# Designing a minibinder against ribosome-binding factor A

The site on this target, ribosome-binding factor A from Legionellales, poses a mixed chemical problem. One face presents β-strands where nonpolar and charged side chains lie close together, beside a helix bearing exposed leucine and isoleucine. A 71-residue minibinder has to cover the greasy patches while accommodating the polar groups between them. All structures here, and all verdicts on binding, come from computation rather than measurement.

Target sequence: MSSSSKRVRRMADLIQREVSLILRQHVVDPRLQQLVITLVEMSPDLKSARILFTVPDAEMVDDVMQALTKASGFMRSQMAKTAELRYVPKLFFQYDAQLLQAERLSNLIDQVAPSAEQ

Starting binder: MEWSRDAREARRQFAEGLAGLERVLERPPSPDVLEELDGLIEFARTSPGRMSRYRAAVLERLAAEARRRLQ

Computed backbone of the complex, before any changes:
């Protein structure tokens, strides 16, 4: 079907890897040291990327968003140095709220186990 | 701004996996429940290109833990 769909998927994977590496290796802001990228969504024209993330404590989210906004230009500058990208997309960061449902289910699993012996 | 079809599919597949797990956890333990948990584990393992690797690992871990506690 879709060499276009495969290209979008490969680009999303590349963006996730590159941003994760830059955050680990080149960004020293302590607010960004525990951030994990959970999903990258590309626009169809590959000019924009929405980068979903999580952090260990929801209270950190506002501070992390501020730090990401400040670091966005630097991250795009670092991405421009890799030969794998012809065009560096604009980066839109967003907290991954779907992981809150996963956390709730983790708690439910913990509660089911005590009664499962019967 | 409109995002790619792959991105929408990835979000939907993760939500579907979590909803499936939730439905299984509402039922009493049984061989059918364990079989459905095996299916969720396999779904997570075979969908890394549709879900992100991180989200697939989360779903797999939860389904495997549920399976372990209910067997």
């Amino acid at each position: 079907m879709s060499s276009s769909s495969k290209r979008v998927r490969r680009m999303a994977d590349l963006i996730q890897r590159e941003v994760s590496l830059i955050l680990r290796q080149h960004v020293v802001d302590p607010r960004l040291q525990q951030l994990v990228i959970t999903l990258v969504e590309m626009s169809p024209d590959l000019k924009s990327a929405r980068i979903l993330f999580t952090v260990p404590d929801a209270e950190m989210v506002d501070d992390v968003m501020q730090a990401l906004t400040k670091a966005s230009g630097f991250m795009r500058s670092q991405m421009a140095k890799t030969a794998e990208l012809r065009y560096v997309p604009k980066l839109f960061f967003q907290y991954d709220a779907q992981l809150l449902q996963a956390e709730r289910l983790s708690n439910l699993i913990d509660q089911v186990a005590p009664s499962a012996e019967q | 701004m409109e995002w790619s079809r792959d991105a929408r599919e990835a979000r939907r597949q993760f939500a579907e996996g979590l909803a499936g797990l939730e439905r299984v956890l509402e039922r009493p333990p049984s061989p059918d429940v364990l079989e459905e948990l095996d299916g969720l584990i396999e779904f997570a393992r075979t969908s890394p290109g549709r879900m992100s690797r991180y989200r697939a690992a989360v779903l797999e871990r939860l389904a495997a833990e549920a399976r372990r506690r209910l067997q």

Each step mutates the binder and is compared with the running best, initially the starting design.

## Step 1: p.Met1Tyr and p.Gly49Asp

The pair is predicted to be tolerated, without benefit, and is not kept. At the binder's N-terminus, tyrosine retains methionine's contact with target Phe92 but loses target Ser48. In a binder loop, Asp49 forms a salt bridge with target Arg9, which glycine only grazed. The effects may cancel, or both may be small.

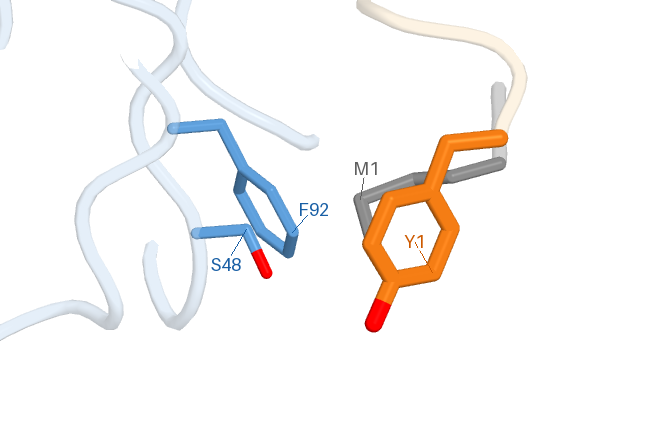
The p.Met1Tyr site with target Ser48 and Phe92, showing the old side chain in gray, the new in orange and target residues in blue. In every panel, a dashed line is a polar contact in that particular model; a bond that most other predictions lack is treated as absent in the text.

## Step 2: p.Arg11Ala

This mutation is expected to hurt and is dropped. Arg11, in the binder's first helix, lies against target Glu41 and forms a salt bridge with it. Alanine keeps only the backbone hydrogen bond to target Gln98. The lost pairing apparently outweighs any relief from removing a positive charge near target Arg50.

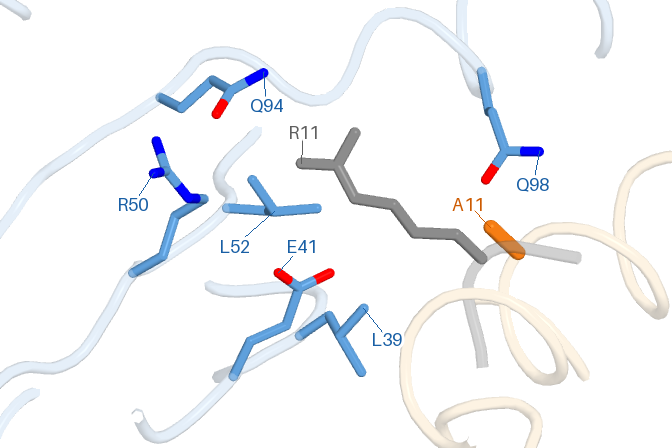
The p.Arg11Ala site with target Leu39, Glu41, Arg50 and Gln98.

## Step 3: p.Leu18Phe

The variant is predicted to bind far worse and is discarded. Leu18, in the first helix, nestles against target Gln101, Ala102 and Leu105. With phenylalanine, the binder cannot be placed reliably, perhaps because a rigid ring needs more room than the two helices leave.

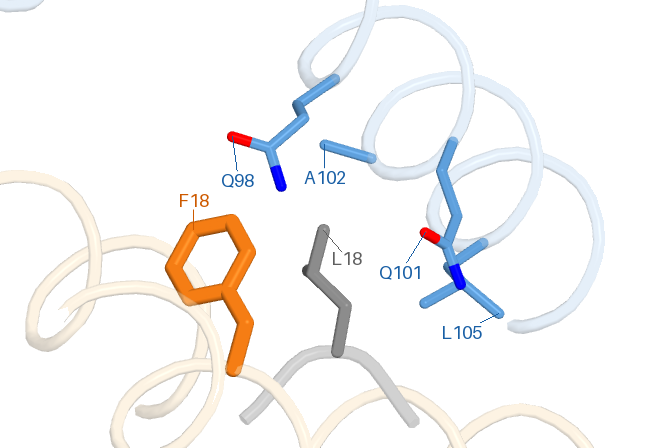
The p.Leu18Phe variant overlaid on the earlier pose, with target Gln101, Ala102 and Leu105.

## Step 4: p.Leu62Tyr and p.Glu65Phe

The modelled interface deteriorates sharply, and neither mutation is kept. In the binder's third helix, Leu62 covers target Ala102, Ser106 and Ile109, while Glu65 leans on Ile109. The variant has no dependable pose. Crowding is plausible, but neither ring can be singled out.

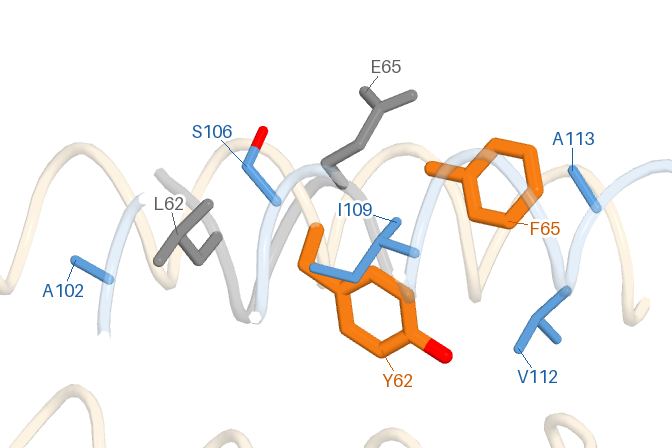
The p.Leu62Tyr and p.Glu65Phe variant overlaid on the earlier pose, with target Ala102, Ser106 and Ile109.

## Step 5: p.Met1Gln

This mutation is expected to help and joins the running best. Methionine only rested against target Ser48 and Phe92, whereas glutamine hydrogen-bonds to the serine, and binder Trp3 picks up the phenylalanine. That polar match may explain the gain, which comes although binder Glu22 loses its salt bridge to target Arg104.

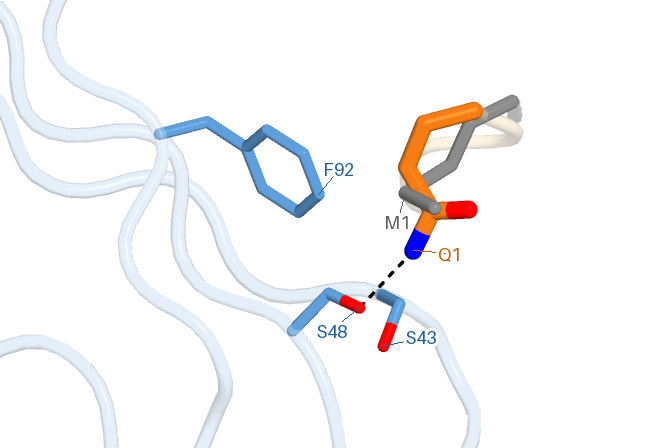
The p.Met1Gln site with target Ser43, Ser48 and Phe92.

## Step 6: p.Asp6Glu

The modelled interface improves, so Glu6 is carried forward. Near the start of the first helix, the longer acid keeps aspartate's hydrogen bond to target Ser5 and trades a salt bridge with target Arg9 for packing against target Ser5 and Val8. Binder Glu22 also regains target Arg104. Extra reach and glutamate's greater helix propensity may both contribute.

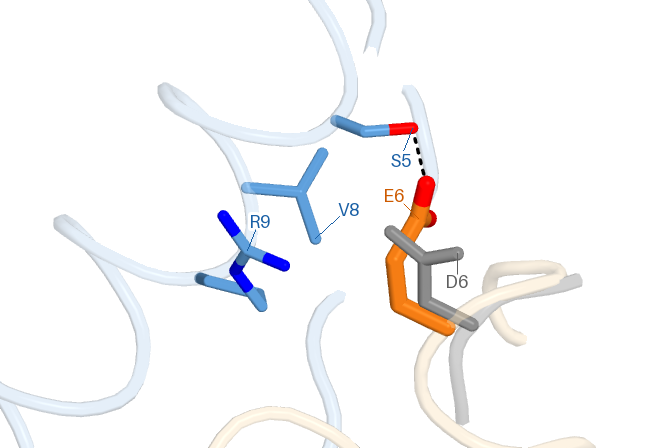
The p.Asp6Glu site with target Ser5, Val8 and Arg9.

## Step 7: p.Glu65Ala

Alanine is predicted to be tolerated, but brings no gain and is not adopted. It scarcely reaches target Ile109, where glutamate rested, and binder Arg69 loses both Ile109 and its salt bridge to target Asp110. These contacts seem to be dispensable.

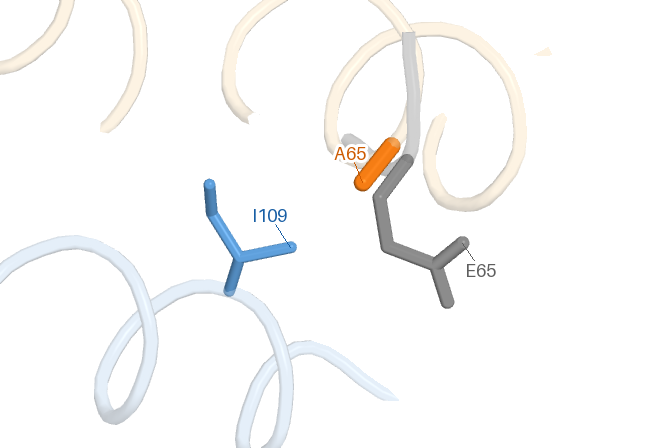
The p.Glu65Ala site with target Ile109.

## Step 8: p.Phe14Leu and p.Arg69Tyr

Together these are predicted to destabilize the complex severely, and both are dropped. Phe14, in the first helix, sits on target Gln98 and Leu99. Arg69, late in the third, forms a salt bridge with target Asp110 and hydrogen-bonds to the backbone of target Asp110 and Val112. No trustworthy pose remains, and either a smaller nonpolar surface or lost polar contacts could be responsible.

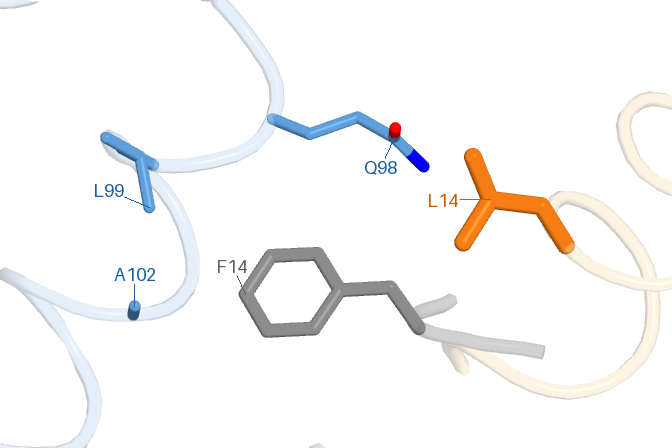
The p.Phe14Leu site overlaid on the earlier pose, with target Gln98, Leu99 and Ala102.

## Step 9: p.Leu62Thr

The variant is predicted to bind worse and is set aside. Shorter and more polar, threonine only brushes target Ala102, Ser106 and Ile109, which leucine covered. Binder Glu65 also slips off Ile109, and new contacts elsewhere do not compensate. The position probably needs leucine's nonpolar bulk.

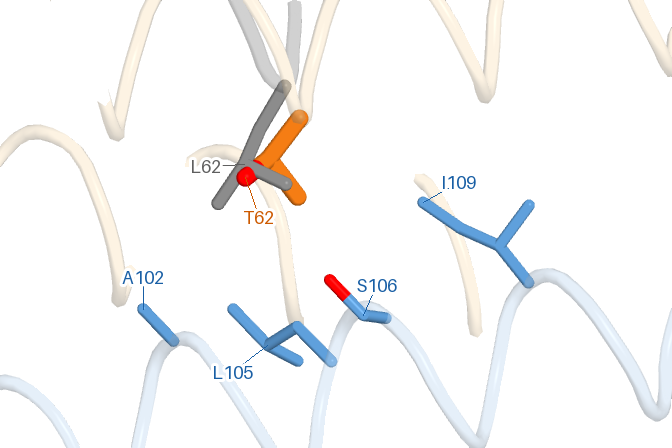
The p.Leu62Thr site with target Ala102, Leu105, Ser106 and Ile109.

## Step 10: p.Leu25Glu

This mutation is predicted to be very damaging and is rejected. Leu25, toward the end of the first helix, meets target Ile109, while the glutamate variant yields no credible placement. Pressing a carboxylate against a nonpolar patch would cost hydration and offer little in return.

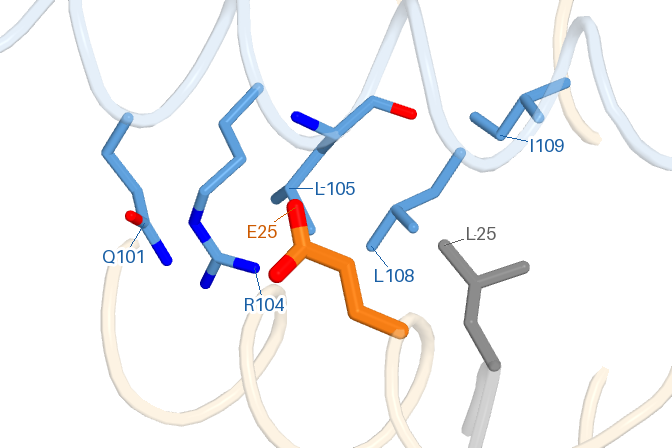
The p.Leu25Glu variant overlaid on the earlier pose, with target Leu105, Leu108 and Ile109.

## Step 11: p.Arg5Ser and p.Arg55His

The pair is predicted to be advantageous, and both enter the running best. Binder Arg5, in the first helix, only skimmed target Ser5, and its replacement makes no lasting contact. In the third helix, His55 stays on target Leu39, exchanges arginine's salt bridge to target Asp96 for a hydrogen bond, and gives up target Gln98. Binder Arg11 shifts its packing from target Glu41 to Leu39. A compact histidine may fit better, but neither mutation is tested alone.

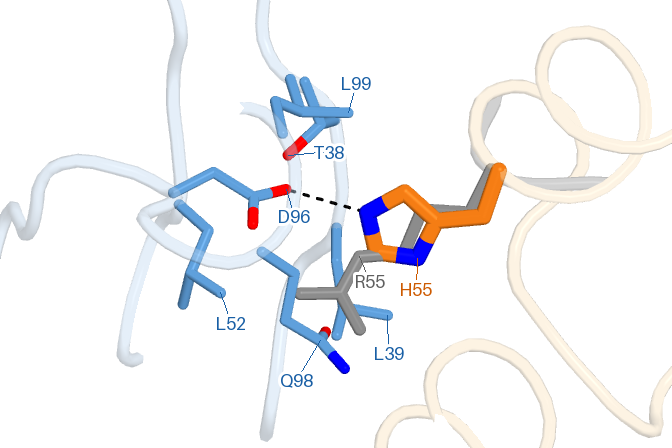
The p.Arg55His site with target Leu39, Asp96 and Gln98.

## Step 12: p.Arg11Lys

Lysine is expected to make little difference, so arginine stays. Contact with target Leu52 is lost, but the salt bridge to target Glu41, packing on target Leu39 and backbone bond to target Gln98 persist. Set beside the alanine result, this suggests that a long, positive side chain is what counts.

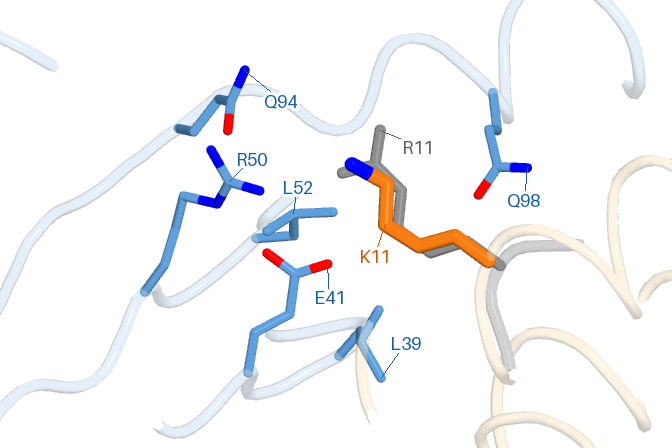
The p.Arg11Lys site with target Leu39, Glu41, Arg50 and Leu52.

## Step 13: p.Ser52Met

The modelled interface deteriorates greatly, and serine is retained. From a binder loop, Ser52 hydrogen-bonds to the backbone of target Thr38 and touches target Leu39. Methionine holds neither contact and the pose shifts, separating binder Gln1 from target Ser48 and binder Phe14 from target Leu99. A small hydroxyl seems to help fix the binder against this strand.

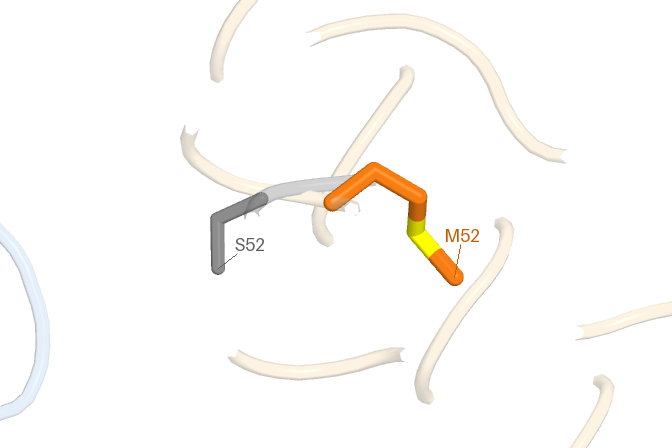
The p.Ser52Met site, with the old binder overlaid on the new pose and no target residue near enough to draw.

## Step 14: p.Tyr54Phe

This swap is predicted to be neutral and is not carried forward. Early in the third helix, either ring lies against target Val36, Thr38 and Leu99, so the tyrosine hydroxyl appears to add little.

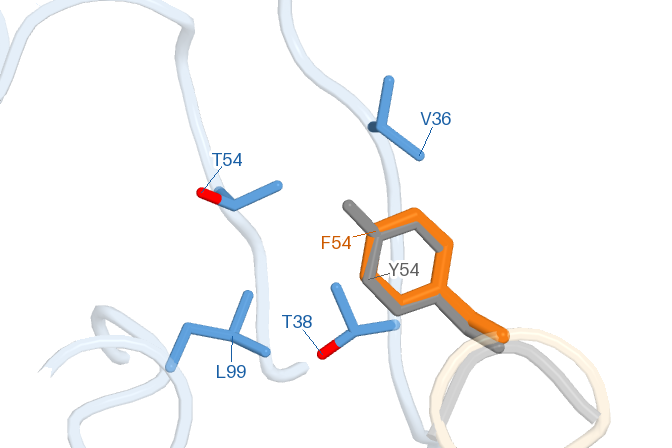
The p.Tyr54Phe site with target Val36, Thr38 and Leu99.

## Step 15: p.Tyr54Arg

Arginine is expected to hurt badly and is discarded. It still reaches target Val36 and Thr38 but loses target Leu99, and binder Arg69 loses its backbone bond to target Asp110. Since phenylalanine is tolerated, this largely nonpolar patch probably prefers an uncharged ring to a flexible cation.

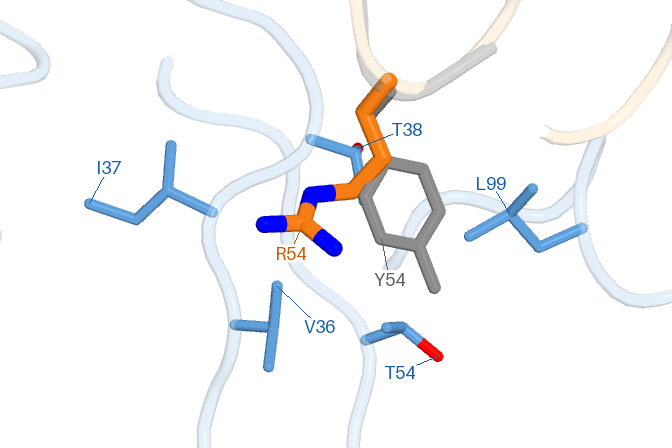
The p.Tyr54Arg site with target Val36, Thr38 and Leu99.

## Step 16: p.Phe14Tyr

The variant is predicted to bind worse, so phenylalanine remains. Tyrosine keeps target Gln98 but loses target Leu99, and binder Trp3 comes away from target Glu41. The added hydroxyl may be hard to accommodate, nudging the ring off its nonpolar partner.

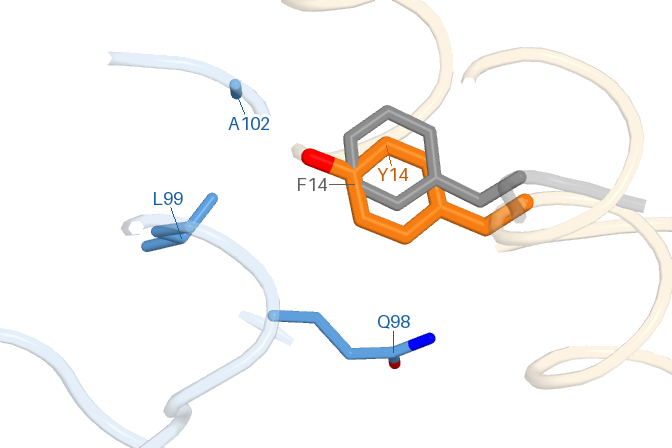
The p.Phe14Tyr site with target Gln98, Leu99 and Ala102.

## The resulting design

The best design overall comes from step 11 and carries p.Met1Gln, p.Arg5Ser, p.Asp6Glu and p.Arg55His. It is predicted to bind far better than the start, with a confidently modelled interface.

Final binder: QEWSSEAREARRQFAEGLAGLERVLERPPSPDVLEELDGLIEFARTSPGRMSRYHAAVLERLAAEARRRLQ

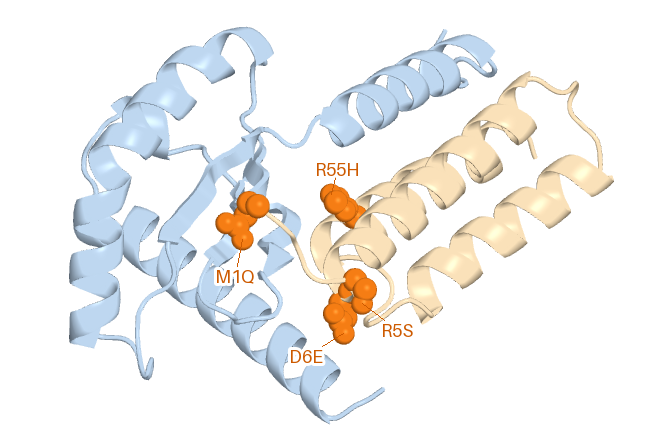
The final complex, with the target pale blue, the binder pale orange and side chains that differ from the start as orange spheres.

## What this target wants

Along the target helix from Gln98 to Ile109, the predictions favor a close nonpolar fit from binder Phe14, Leu18, Leu25 and Leu62. Across the strands, they favor an uncharged aromatic at binder position 54, a small hydrogen-bonding serine at 52, and arginine or lysine at 11 facing target Glu41. Binder Trp3 also spans this surface, though it is never varied.

The predicted gains lie in polar positions: binder Gln1 beside target Ser48, binder Glu6 beside target Ser5, and binder His55 beside target Asp96 when combined with p.Arg5Ser. An extra salt bridge does not guarantee a better prediction, and binder position 65 tolerates alanine.

On these predictions, avoid a ring at binder position 18, paired rings at 62 and 65, a hydroxyl on the ring at 14, a negative charge at 25, a positive charge at 54, bulk at 52, and short side chains at 11 or 62.